Biochemist: The target is a phage tail terminator protein from Candidatus Accumulibacter: MLGLEPLLRARLAEIPGLTGVYGAPDEVESGSARKVPPCLFVRWGGYHVIERAHGHKSVRVDSRWHVVLVLHNNLDPADGSPARADAATLLDAVLAKLLGWRPGSGYGPLALADEAKPPTYRAGVLRFPIAVTSQLVVSGS

The starting nanobody, numbered sequentially rather than by an antibody scheme, is: QVQLQESGGGLVQPGGSLRLSCAASGSGFSRYILGWYRQPPGKQREWVATILISGRANYADSVKGRFAISRDNAKNTVYLQMNDLKPEDTAVYYCNAFRGNDDSWGQGTQVTVSS

Predicted complex (target, then binder):
Amino acid sequence: MLGLEPLLRARLAEIPGLTGVYGAPDEVESGSARKVPPCLFVRWGGYHVIERAHGHKSVRVDSRWHVVLVLHNNLDPADGSPARADAATLLDAVLAKLLGWRPGSGYGPLALADEAKPPTYRAGVLRFPIAVTSQLVVSGS
Amino acid sequence: QVQLQESGGGLVQPGGSLRLSCAASGSGFSRYILGWYRQPPGKQREWVATILISGRANYADSVKGRFAISRDNAKNTVYLQMNDLKPEDTAVYYCNAFRGNDDSWGQGTQVTVSS
């Protein structure tokens, strides 16, 4: 199930204007070795069982992934803020790269999850989470 | 869609300076994230600098402190000021303009740093 992370990171790294695309341990370990915005973090969000078949030898799961855009925020509450334009541009690019994309290796096409967390703001940094899902079949021997 | 053309490349001695320009045609220049990339001889294209719509700039570690990216939305132009040039900076330099699904590249300009 976690084999999708490197595929997601490689796909998202094609987006111009990002300083990097990182995994969840890098985000947690960002103390004194901070990652410079604008960047993406990719984090596994668990799975949900859709279907069990053939005496539980085969399970179809919906694997959830979080993609978090991080950027410096020069918030101006007025419409047309350049920081909001940067966020919109980069988020549009993330969605364009991921929605309907077929990673291969048994992973189904990526879909937008039904619910995403709202953006957060802390220490001059805006975090904008997107949640996507990919279905796969997990089989026992 | 924008079309991009770089200029200002050339031959320069180590320690010298060059200023690259990239002129854009088309609409909506101010809504693009702009960047400079370079391809050294025999190597893959690498990121050099990005300037966001907000005007924030980011640089590759190898050029930080020596290069400066800027944009002039009134002239539809992005610049790369390159100071303290080193032989390692020899490359074809490419301008990039990016907005959502629109990813436009220039044809490139040669920069050669040689004594």

Where does it sit?

Structural biologist: On the target's helical stretch from Pro82 to Ala96, the loops around Gly17 and Pro37, and a strand bearing His72. All structures and outcomes here are computed predictions, with no experimental check.

Biochemist: The first round is Arg99→Lys in the binder's CDR3. What happens?

Structural biologist: It scores level with the starting design, which remains the incumbent. Both positively charged side chains only graze the target's Thr89.

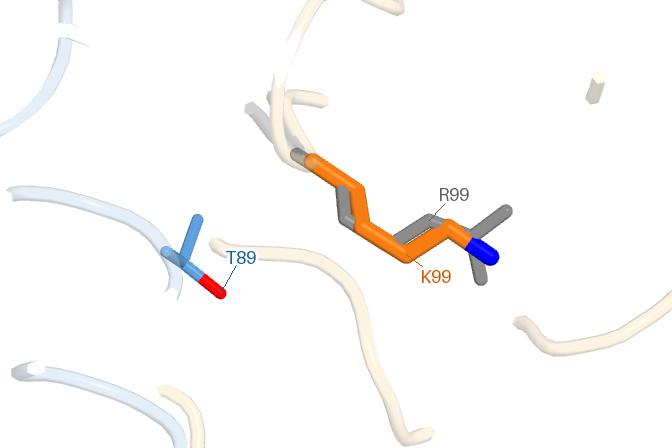
Arg99→Lys beside target Thr89, with the old side chain gray, the new one orange and target residues blue. These views use one predicted model apiece and draw its polar contacts as dashes; the discussion ignores those that don't recur across predictions.

Biochemist: And Leu52→Lys, in CDR2?

Structural biologist: A large predicted loss. Leucine rests against the target's Pro38 and Asp86, while the lysine variant has no reliable placement. Despite the nearby acid, this spot probably needs hydrophobic packing.

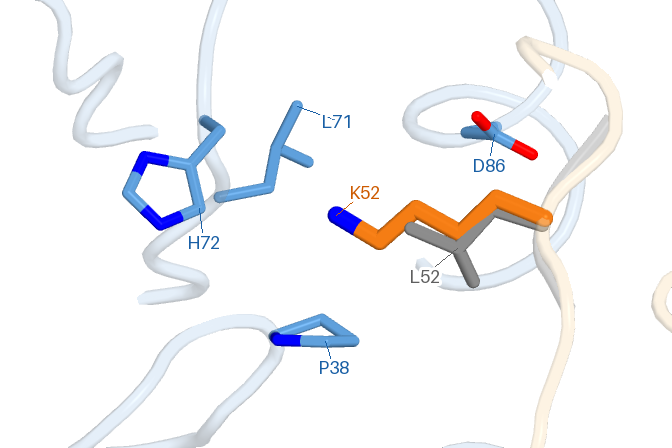
Leu52→Lys laid onto the earlier pose, with target Pro38, Leu71, His72 and Asp86.

Biochemist: What about Ser54→Asp, in the same loop?

Structural biologist: It scores below the incumbent. Serine touches the target's Pro82 and hydrogen-bonds to Asp86 through both backbone and side chain. Aspartate keeps the Pro82 contact and backbone bond, but replaces the hydroxyl with a negative charge that likely repels Asp86.

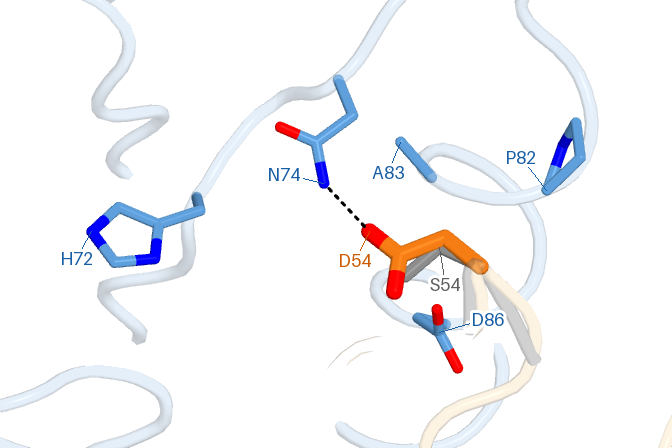
Ser54→Asp near target Pro82, Ala83 and Asp86.

Biochemist: Ser54→Thr?

Structural biologist: That comes out far behind in the prediction, with no dependable pose. Threonine still offers a hydroxyl, so I suspect its extra methyl crowds the space by the target's Pro82 and Asp86.

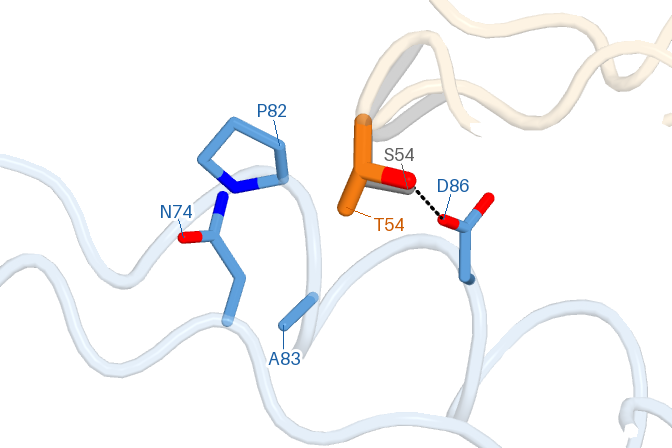
Ser54→Thr with target Asn74, Pro82, Ala83 and Asp86.

Biochemist: How does Asn58→Phe in CDR2 fare?

Structural biologist: It is a predicted loss. Asparagine contacts the target's Thr19 and hydrogen-bonds to the backbone of Pro37. The ring spreads over Thr19, Val36, Pro37 and Pro38 but cannot make that bond, and the wider contact apparently does not compensate.

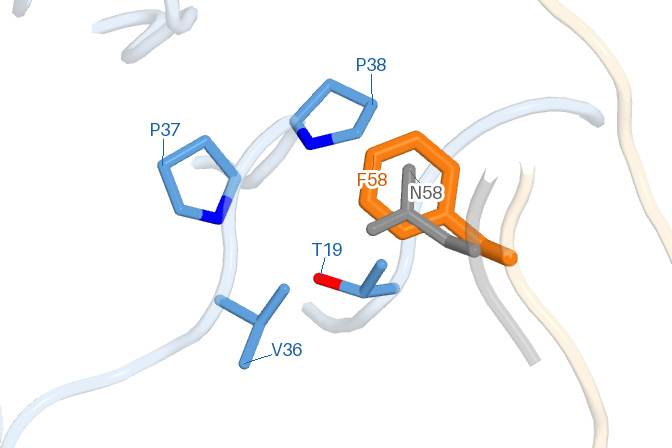
Asn58→Phe against target Thr19, Val36, Pro37 and Pro38.

Biochemist: And Ser54→Arg?

Structural biologist: It scores far below the incumbent, still the starting design. Arginine could in principle pair with the target's Asp86, yet no convincing complex emerges. It is probably too long for serine's niche.

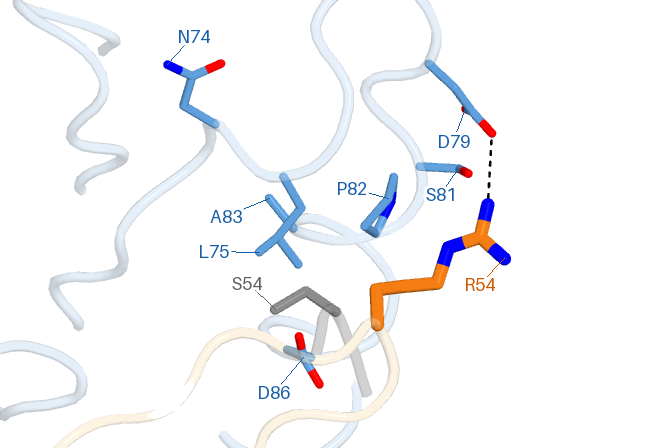
Ser54→Arg among target Asn74, Asp79, Pro82 and Asp86.

Biochemist: What does Asp103→Asn do in CDR3?

Structural biologist: It brings a predicted gain and becomes the incumbent. Either residue only brushes the target's Pro16, so local contacts don't explain it. The mutation removes a negative charge, and elsewhere the binder's Arg56 picks up a hydrogen bond to the backbone of target Asn73.

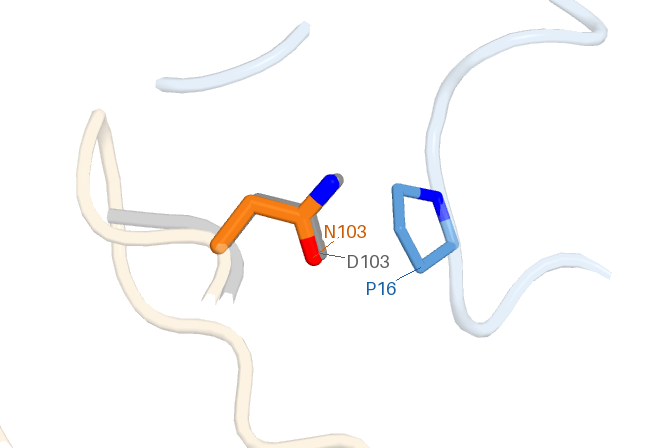
Asp103→Asn beside target Pro16.

Biochemist: Now Asn58→Tyr, with Gly100→Trp, Asn101→Tyr and Asn103→Ile in CDR3?

Structural biologist: Together they give a large predicted loss. The binder's Asn58 lies on target Thr19, while the CDR3 residues skim the helix and Pro16. With the replacements, the binder finds no trustworthy position. The added bulk may not fit, but no single mutation can be blamed.

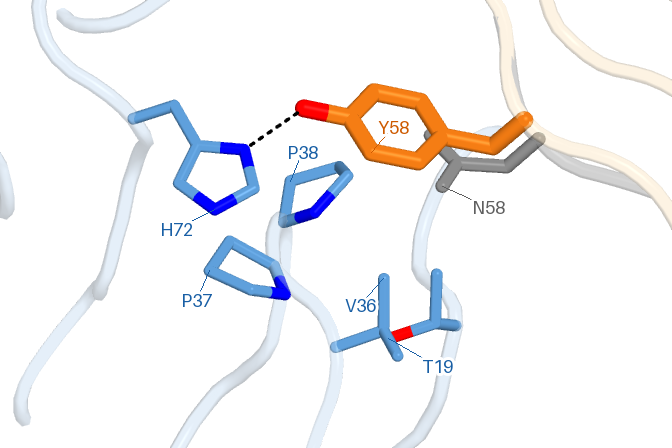
Asn58→Tyr with target Thr19, Val36, Pro37 and Pro38.

Biochemist: What of Ile53→Val and Arg56→Glu in CDR2, plus Asn58→Ile and Gly100→Leu?

Structural biologist: The set comes out behind in the prediction. Valine preserves isoleucine's contacts with the target's Ala85 and Asp86, backbone bond included. Glu56 hydrogen-bonds to target His72 but gives up arginine's Leu75 contact and Asn73 bond. Ile58 adds contact with Pro38, and Leu100 settles against Asp92. The losses at binder position 56 might outweigh these additions, though nothing isolates them.

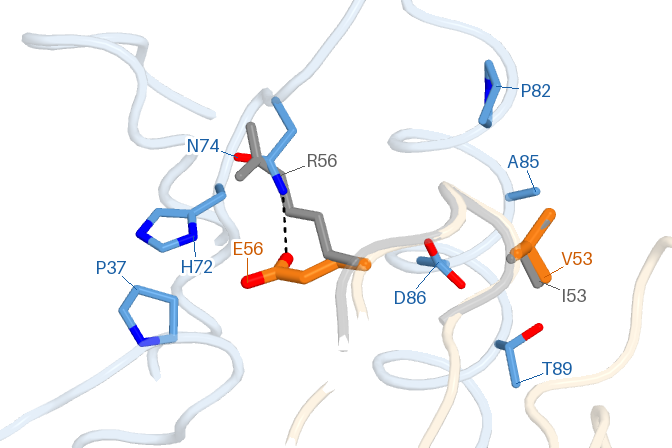
Ile53→Val and Arg56→Glu with target His72, Asn74, Ala85 and Asp86.

Biochemist: Take Thr50→Leu in CDR2, with Arg56→Trp, Asn58→Val and Asn101→Leu.

Structural biologist: This scores above the incumbent and replaces it, with Asn103 retained. Leu50 extends threonine's contact with target Gly17 to Leu18, and Val58 reaches Val36 as well as Thr19. Trp56 lies against His72 without arginine's Asn73 bond, while Leu101, like asparagine, hardly meets Ala96. The binder's framework Tyr37 also gains a hydrogen bond to the Gly17 backbone. Better hydrophobic fit against the target's loops is plausible, but the credit belongs to the group.

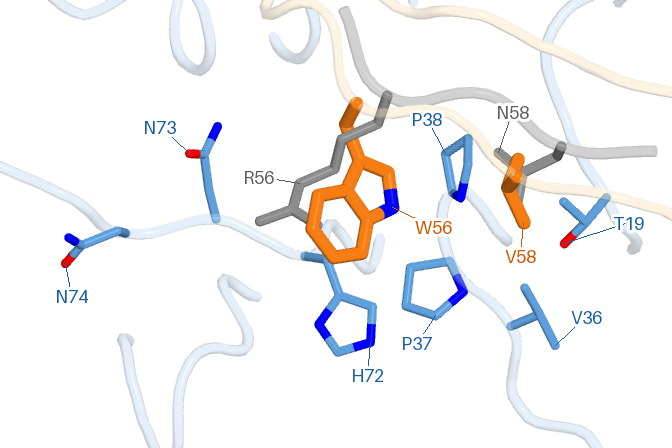
Asn58→Val and Arg56→Trp with target Thr19, Val36 and His72.

Biochemist: Then Leu50→Thr, Trp56→Glu, Val58→Phe and Gly100→Phe?

Structural biologist: They fall far behind in the prediction. Thr50 loses the target's Leu18 and scarcely reaches Gly17. Phe58 moves off Thr19 and Val36 onto Pro37 and Pro38. Glu56 hydrogen-bonds to His72 and Phe100 meets Asp92, but the binder's framework loses both Tyr37's bond to Gly17 and Trp47's contact with Thr19. Loosening the hold on that target loop looks costly.

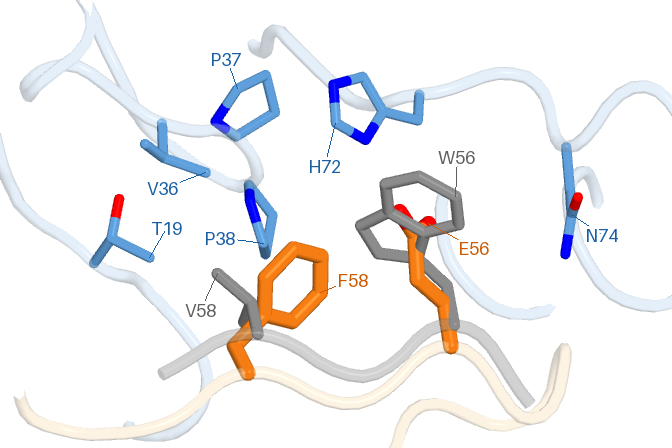
Val58→Phe and Trp56→Glu with target Thr19, Pro37, Pro38 and His72.

Biochemist: How about Arg31→Asp in CDR1, Ile53→Val, Ser54→Gly and Asn96→Arg in CDR3?

Structural biologist: The predicted loss is large, and the pose is uncertain. The binder's Arg31 and Asn96 are peripheral, near target Thr89 and Pro16 respectively, and Val53 kept its contacts earlier. Removing the hydroxyl that bonds to target Asp86 makes Gly54 a suspect, though an unproven one.

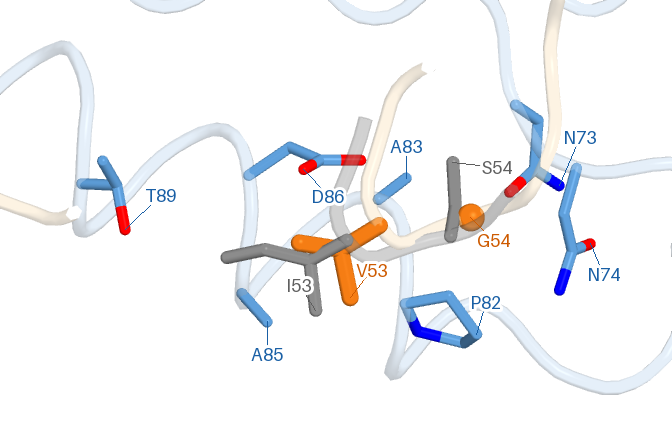
Ile53→Val and Ser54→Gly with target Pro82, Ala85 and Asp86.

Biochemist: And Ser54→Tyr, Val58→Leu, Phe98→Leu and Asn103→Val?

Structural biologist: That variant scores far below the incumbent and cannot be placed reliably. In CDR3, Phe98 bridges the target's Ile15, Pro16, Thr89 and Ala93, and Asn103 by now rests on Pro16. Leucine may underfill the ring's space, or tyrosine may overfill serine's; their effects cannot be separated from the other mutations.

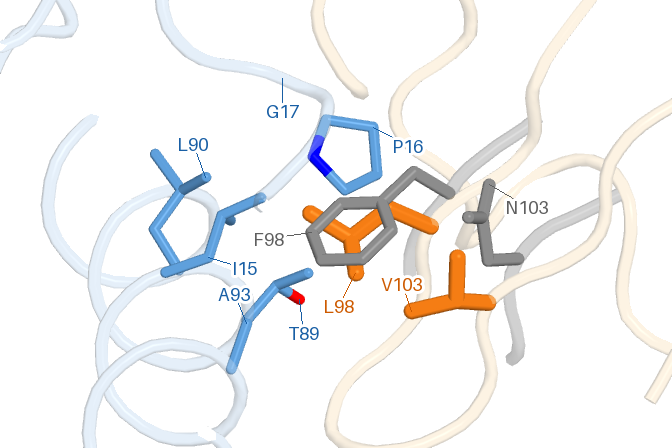
Phe98→Leu and Asn103→Val with target Ile15, Pro16, Thr89 and Ala93.

Biochemist: What comes of Ser54→Asp, Val58→Ile, Gly100→Leu and Leu101→Ile?

Structural biologist: A large predicted loss, without a credible pose. Asp54 already scored below serine on its own, probably by repelling target Asp86. Enlarging the binder's Val58 by target Thr19 and Val36, or altering its light CDR3 contacts with the helix, may add to the cost.

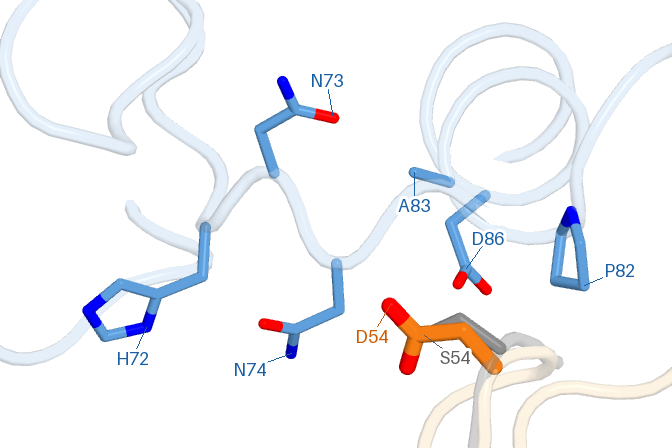
Ser54→Asp with target His72, Pro82 and Asp86.

Biochemist: And Arg99→Gly?

Structural biologist: It comes out ahead in the prediction and is kept. Glycine, like arginine, only grazes target Thr89, so the contacts offer no explanation. Since lysine made no difference earlier, shedding a long charged side chain or freeing the CDR3 backbone might be what helps.

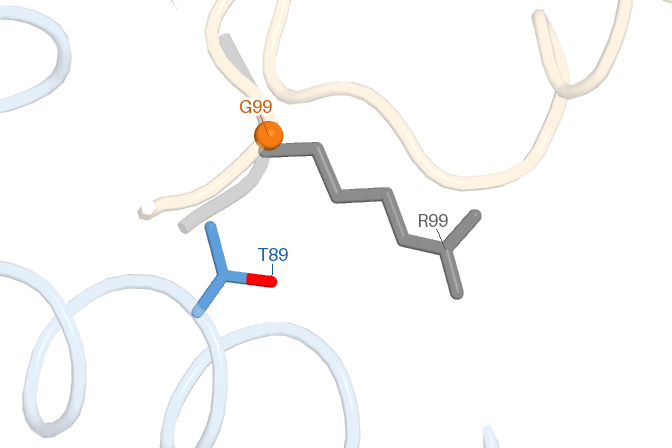
Arg99→Gly beside target Thr89.

Biochemist: Which design is best overall?

Structural biologist: That one, carrying Thr50→Leu, Arg56→Trp, Asn58→Val, Arg99→Gly, Asn101→Leu and Asp103→Asn. It scores far above the start, with a confidently predicted interface: QVQLQESGGGLVQPGGSLRLSCAASGSGFSRYILGWYRQPPGKQREWVALILISGWAVYADSVKGRFAISRDNAKNTVYLQMNDLKPEDTAVYYCNAFGGLDNSWGQGTQVTVSS

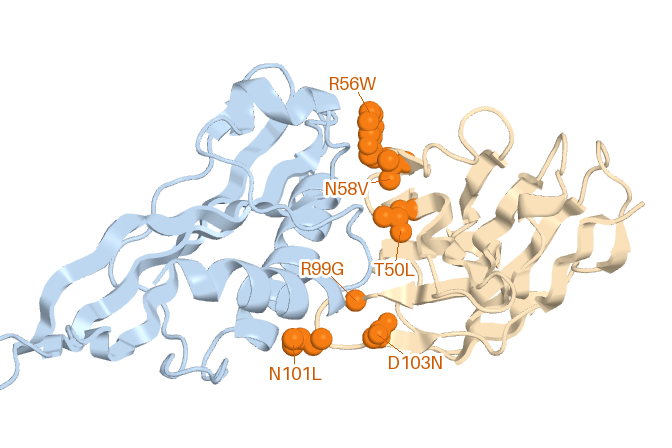
The final complex, with the target pale blue, the binder pale orange and side chains that differ from the start as orange spheres.

Biochemist: So what does this target want from a binder?

Structural biologist: The predictions favor hydrophobic packing around a precise polar anchor at target Asp86. The binder's Ser54 supplies a small hydrogen-bonding side chain there, supported by its own backbone and that of Ile53, with nonpolar Leu52 alongside. The binder's Ile33 covers target Thr89 and Leu90, and aromatic Phe98 spans the helix and the Pro16 loop.

They also favor, as a set, aliphatic Leu50 and compact Val58 against the target's loops and aromatic Trp56 on His72. Framework Tyr37 and Trp47 hydrogen-bond to the backbone of target Gly17 and Thr19. At the CDR3 margin, glycine at 99 and neutral asparagine at 103 are preferred.

On the binder, the predictions argue against replacing Ser54, even with threonine, and against lysine at 52 or an aromatic ring at 58. Glutamate at 56 and larger residues at 100 also look unpromising, though they appear only in combinations.